# Mutations in an antibody Fv against endoribonuclease YbeY

Target, endoribonuclease YbeY from the Parcubacteria group: MKGTILHTPKNISFAKRIVKCLPQAIAKRLPAEISVVSVSTAESRALNRRYRKKNTATNVLSFRYSKEYGEILVCPAVIRAEAKAQGHSFEYQMTWMIVHGMLHLSGVHHEQSALAEKKFSRVEQEILEQFRNGPPRHHHRR

Starting Fv, numbered sequentially along each chain: VH: EVQLVQSGAEVKKPGASVKVSCKASGYTFTNYPMHWVRQAPGQGLEWMGRISIYSGRTNYAQKFQGRVTMTRDTSISTAYMELSRLRSDDTAVYYCARDNLFYWGQGTLVTVSS VL: QSVLTQPPSVSEAPRQRVTISCSGSSSNFGNSLAHWYQQLPGKAPKLLIYYDPLRSAGVSDRFSGSKSGTSASLAISGLQSEDEADYYCAAPGSDKPHMVFGGGTKLTVL

The predicted pose of the binder on its target:
């Protein structure tokens, strides 16, 4: 069975491997294809104001268009600032935001209660743990 | 800069097939699906389908299912759309457009006449 | 009916404001983001507005987009003769990975 295809800009291609780290319960609910799109701080603010009624830039927004296609809009400037504030690398923080967007695209109910939020966060962290502890990236040495 | 350069205009008879090419440059070809959209004279834009360049998987509009074939050759960064069993109402300008329809080719006029 | 609906034509005097509507159903447009394209005579379509409110690079702030529920709007202020074109809205389709277009609106500046 083919998994979800994740399209990324070149500078975010390090995150493509995350699709191999998804639990089957999540992976089967994802659109067949997902595009990661970078947006500026101003674009993020405009979208967040429009769709979440918050007049501030945000790290990630996700939109599911069909069973076959969805988009994850990331704001690298916000993600970079948050990574610095949390003591994370940009690559880790960006991967985390993409995982966050994928969970939303899978249709998991996360905003319904504090318990739902905790379960969502635990699934996120389990995926990120597997990503860090996955097979060595031998073709990247040297 | 992103560029999509399409093959030249074609004149075909009813019942024939046409294959339009779209050569991409200025980006990583396999990272973005390619859409095909046509426009008959005096008419609006009509989505025909798309191909995932990475996997080769296709999704066609139902109107064209069974008549359209979309392919790509990643070694030359080129997408193709072939439409078979042509009829006069297939006369149109055919466009390739990169996902999410942000970049378009210049268009290819296909005229179907007896 | 899953086609996005636009008026076939609109016209307005130079320097005035015009609004082009685009409507769909809850299944094809309710949660979808609208894109808007300008097509000058004999040219390929050009992206103007994407994800509803965002303006493509190099597009004048005279162009603005918005969406409420199943209805989107393209507004053009300070109309100029070079704004004469066909304008199309688009959005991802229903349960298939495809785009649907509105029927297009011919703008005439009189």

All structures and binding effects described here were computed, not measured.

## Trial 1: VH N31S/P33M and VL S32T/K96L

With VH N31S/P33M and VL S32T/K96L, the Fv was predicted to bind more strongly, and it became the current lead. In CDR-H1, Met33 kept proline's contact with target His7 and also reached target Tyr69, as suits a longer, flexible side chain. VH Ser31 still hydrogen-bonded to the target's Thr8 backbone but gave up the bonds to its His7 and Lys16. Both VL positions stayed peripheral. The added packing may explain the gain, but no mutation was tested alone.

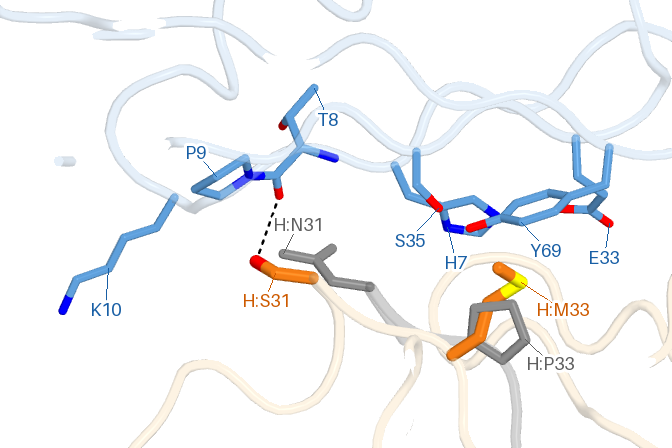
VH N31S/P33M near target His7, Thr8 and Tyr69, with old side chains gray, new ones orange and target residues blue. Dashes in these pictures mark polar contacts in a single prediction; a bond that most other predictions lack is treated as absent in the text.

## Trial 2: VL P53I

For VL P53I, the computed consequence was improved binding, and the mutation was carried forward. In CDR-L2, Pro53 had rested against target Arg50, whereas isoleucine covered Ala46, Leu47 and Arg50 on the same target helix. The larger aliphatic group probably fitted this patch better.

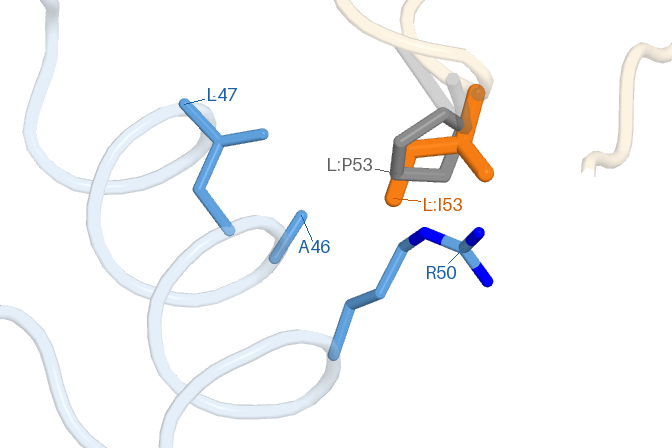
VL P53I beside target Ala46, Leu47 and Arg50.

## Trial 3: VL Y50F

The VL Y50F variant was expected to bind less strongly than the current lead and was dropped. This framework tyrosine had packed against target Glu43 and hydrogen-bonded to it. Phenylalanine, lacking the hydroxyl, only grazed the glutamate, which suggests that the bond mattered. The salt bridge from VL Asp52 to target Arg50 also disappeared.

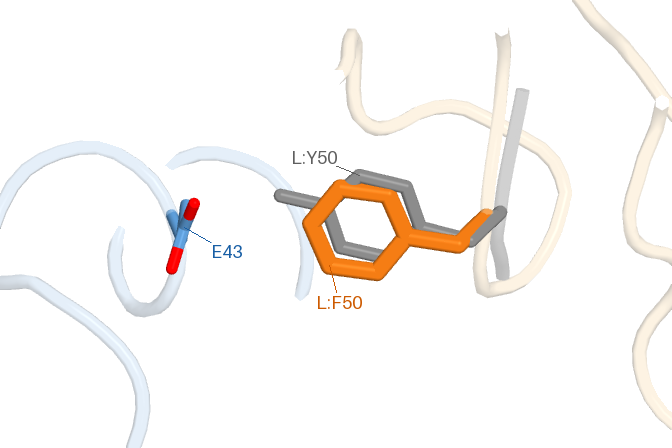
VL Y50F beside target Glu43.

## Trial 4: VL Y51F

When VL Y51F was made, predicted recognition deteriorated sharply, so the current lead stood. In CDR-L2, Tyr51 had lain against target Glu71 and Leu73, with a hydrogen bond to the glutamate. Phenylalanine kept that packing and added target Val37, but the bond was gone, as was the VL Asp52 salt bridge. Nonpolar contact apparently could not replace a polar partner for the carboxylate.

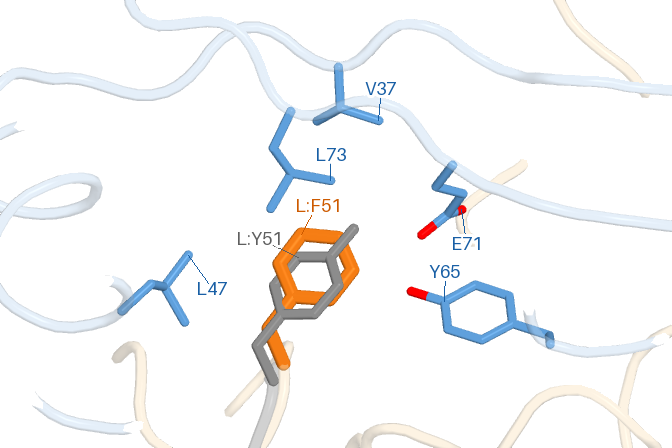
VL Y51F among target Val37, Glu71 and Leu73.

## Trial 5: VH S31T and VL Y50H/Y51N/H98L

With VH S31T and VL Y50H/Y51N/H98L, the Fv was modelled as binding far less strongly and was set aside. VL His50 made no stable contact, and the short VL Asn51 hardly reached target Glu71 and Leu73. In CDR-L3, residue 98 moved from target Tyr69 to Glu68, while VH Thr31 traded the bond to target Thr8 for one to His7. Losing both tyrosines was the likeliest cause, though it was not isolated.

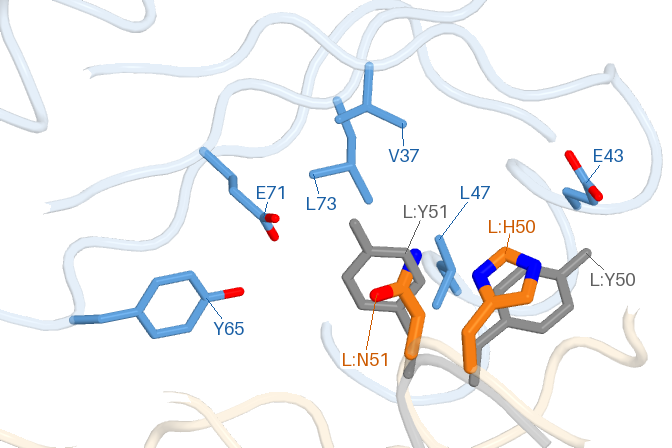
VL Y50H/Y51N near target Glu43, Glu71 and Leu73.

## Trial 6: VH T30V and VL Y51H

For VH T30V with VL Y51H, the predicted consequence was much worse binding, and neither was kept. VH residue 30 only brushed target Lys16 before and after. VL His51 preserved the hydrogen bond to target Glu71 and the contact with Leu73, but no longer packed against the glutamate, and the VL Asp52 salt bridge broke. If the VH mutation was harmless, tyrosine's larger ring mattered along with its hydroxyl.

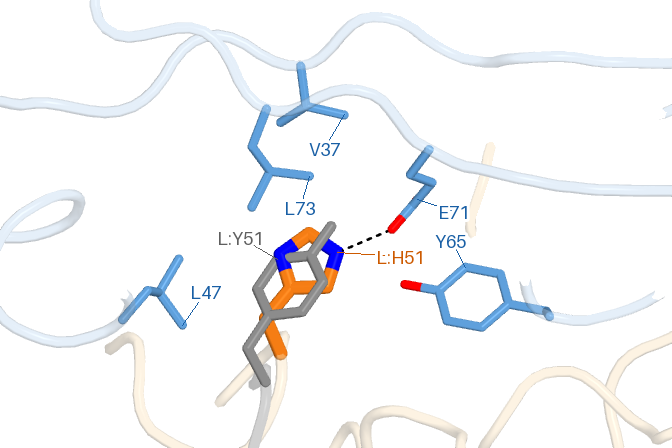
VL Y51H beside target Glu71 and Leu73.

## Trial 7: VH S31T/N100G and VL L54V/H98K

The variant with VH S31T/N100G and VL L54V/H98K was expected to bind far less strongly and was discarded. In the current lead, VH Ser31 and Asn100 hydrogen-bonded to target Thr8 and Glu71 respectively, VL Leu54 lay against target Glu43 and Leu47, and VL His98 met target Tyr69. The variant could not be placed reliably, so no new contacts could explain the decline.

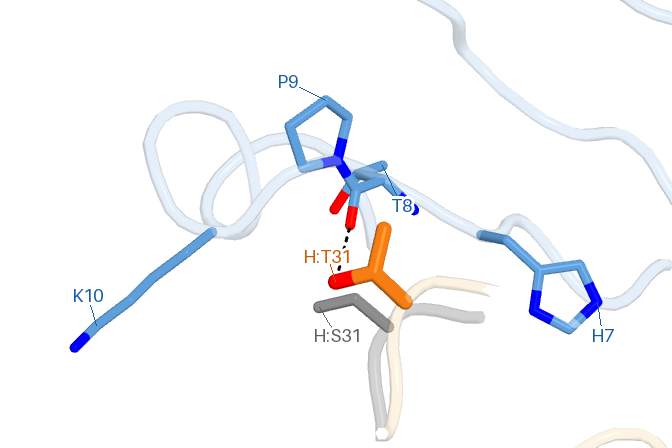
VH S31T near target His7, Thr8, Pro9 and Lys10.

## Trial 8: VH S31T and VL L33P

When VH S31T and VL L33P were made, modelled recognition deteriorated greatly, and both were dropped. In CDR-L1, Leu33 had sat against the target's aromatic Tyr51, Phe63 and Tyr65. Proline lost target Tyr51 and may have constrained the loop. VH Thr31 lost the bond to the target Thr8 backbone, so either mutation could have contributed.

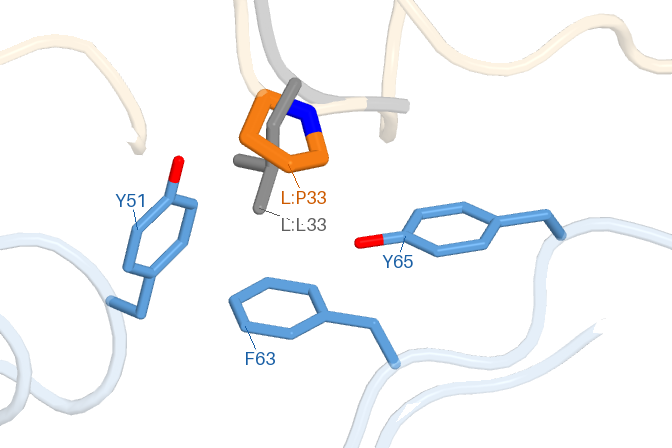
VL L33P against target Tyr51, Phe63 and Tyr65.

## Trial 9: VH S31T/R50P and VL Y50V/Y51M

With VH S31T/R50P and VL Y50V/Y51M, the Fv was predicted to bind far less strongly, leaving the current lead in place. The mutations removed both tyrosines that bonded to target Glu43 and Glu71, the CDR-H2 arginine against target Glu33, and the serine bonded to target Thr8. No dependable model of the complex emerged, and the effects could not be separated.

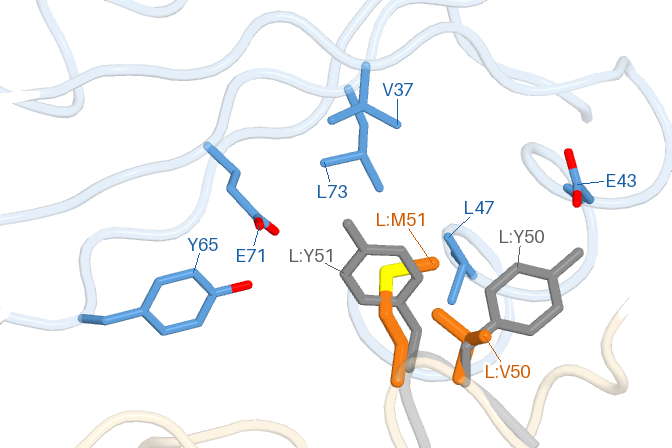
VL Y50V/Y51M laid onto the current lead's pose, near target Glu43, Glu71 and Leu73.

## Trial 10: VH S31G and VL Y51F

For VH S31G with VL Y51F, the computed consequence was much worse binding, and the pair was rejected. VH Gly31 lost the bond to target Thr8. VL Phe51 packed against target Val37, Leu47 and Leu73, but neither it nor VH Asn100 bonded to target Glu71. Given trial 4, VL Y51F alone could account for a large loss.

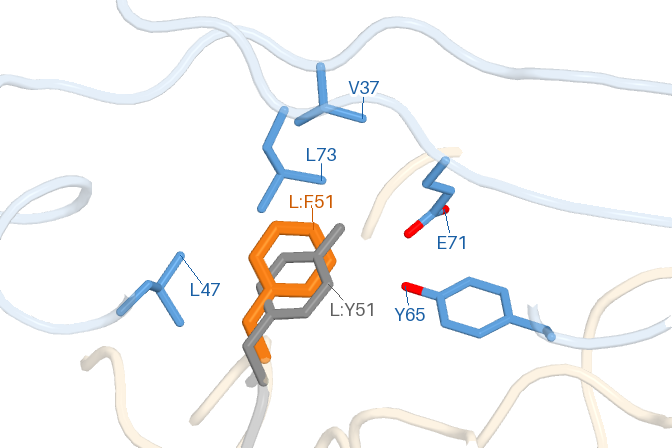
VL Y51F among target Val37, Leu47, Glu71 and Leu73.

## Trial 11: VL Y50E

The VL Y50E variant was expected to bind far less strongly and was not kept. Tyrosine's bond and packing with target Glu43 gave way to two neighbouring negative charges. Repulsion plausibly explains why this cost more than phenylalanine had.

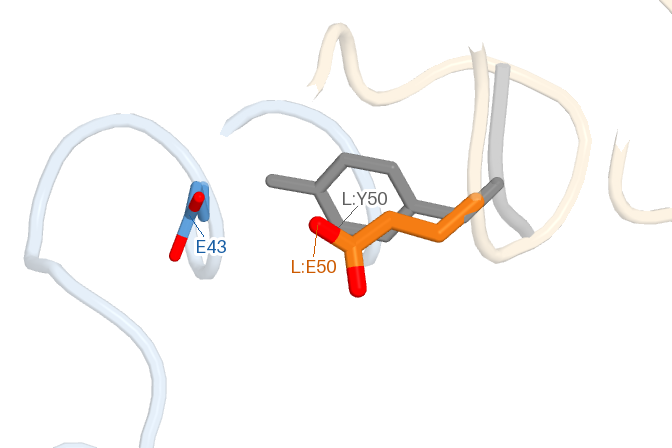
VL Y50E beside target Glu43.

## Trial 12: VL G93D/S94N

When VL G93D/S94N was made, predicted recognition improved, and the variant became the current lead. Both CDR-L3 positions had only skimmed target Tyr65 and Ser66. VL Asp93 remained marginal, but the longer amide of VL Asn94 allowed a hydrogen bond to the target Tyr65 backbone, a possible but unisolated source of the gain. The VL Asp52 salt bridge was lost here too, so its absence alone seems a poor explanation for earlier declines.

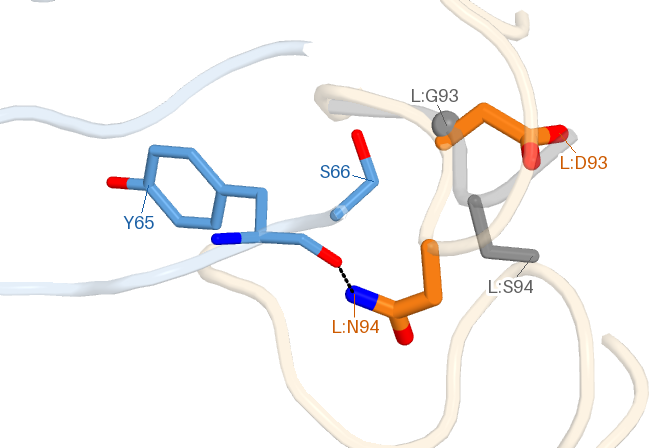
VL G93D/S94N beside target Tyr65 and Ser66.

## Trial 13: VL D95P

With VL D95P, the Fv was modelled as binding far less strongly, so aspartate stayed. VL Asp95 had scarcely contacted target Ser66, and the variant's placement was uncertain, so the contacts did not explain the result. Proline may have distorted CDR-L3.

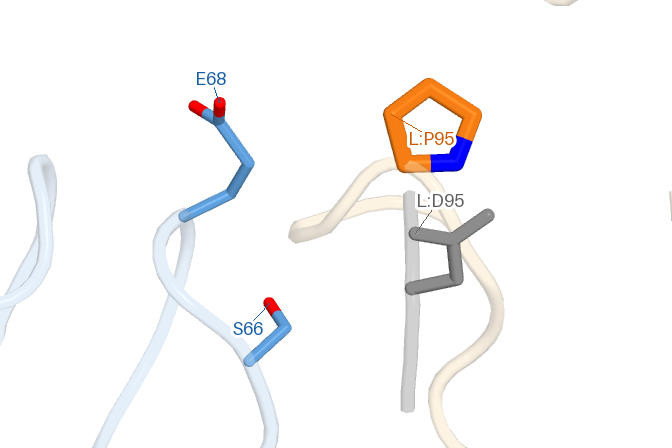
VL D95P laid onto the current lead's pose, near target Ser66 and Glu68.

## Trial 14: VH N100G

For VH N100G, the predicted consequence was worse binding, and the current lead was retained. In CDR-H3, Asn100 had hydrogen-bonded to target Glu71, whereas glycine made no lasting contact. The carboxylate probably benefited from this partner alongside VL Tyr51.

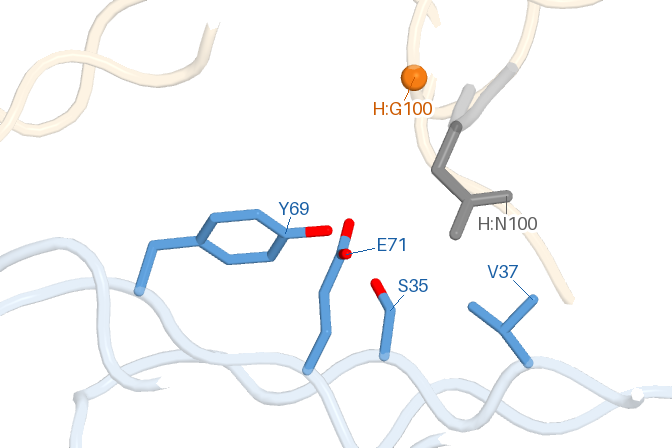
VH N100G near target Ser35, Val37, Tyr69 and Glu71.

## VH N31S/P33M and VL S32T/P53I/G93D/S94N/K96L together

The best design combined the mutations of trials 1, 2 and 12 and was predicted to bind far more strongly than the starting Fv.

Its sequence: VH: EVQLVQSGAEVKKPGASVKVSCKASGYTFTSYMMHWVRQAPGQGLEWMGRISIYSGRTNYAQKFQGRVTMTRDTSISTAYMELSRLRSDDTAVYYCARDNLFYWGQGTLVTVSS VL: QSVLTQPPSVSEAPRQRVTISCSGSSSNFGNTLAHWYQQLPGKAPKLLIYYDILRSAGVSDRFSGSKSGTSASLAISGLQSEDEADYYCAAPDNDLPHMVFGGGTKLTVL

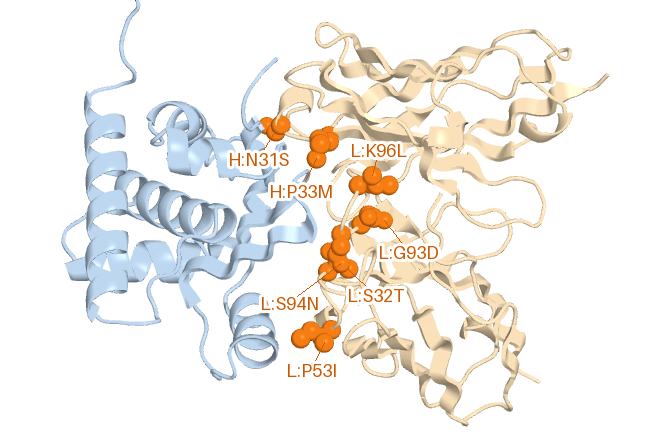
The whole final complex, with the target pale blue, the Fv pale orange and side chains that differ from the start as orange spheres.

The predictions favored tyrosines at VL 50 and 51, each offering both packing and a hydrogen bond, to target Glu43 and Glu71 respectively, with VH Asn100 also bonding to Glu71. Around them, they favored sizeable aliphatic groups: VL Ile53 and Leu54 on the target helix bearing Leu47, and VL Leu33 against target Tyr51 and Phe63. Of these three, only Ile53 was tested alone. Combined mutations also supported VH Met33 against target His7 and Tyr69, and polar VH Ser31 and VL Asn94 bonding to the target backbone.

The predictions argued against stripping the hydroxyl from either VL tyrosine or shrinking its side chain, placing negative charge beside target Glu43, and putting glycine at VH 100. They also disfavored proline at VL 95 and, less certainly, at VL 33.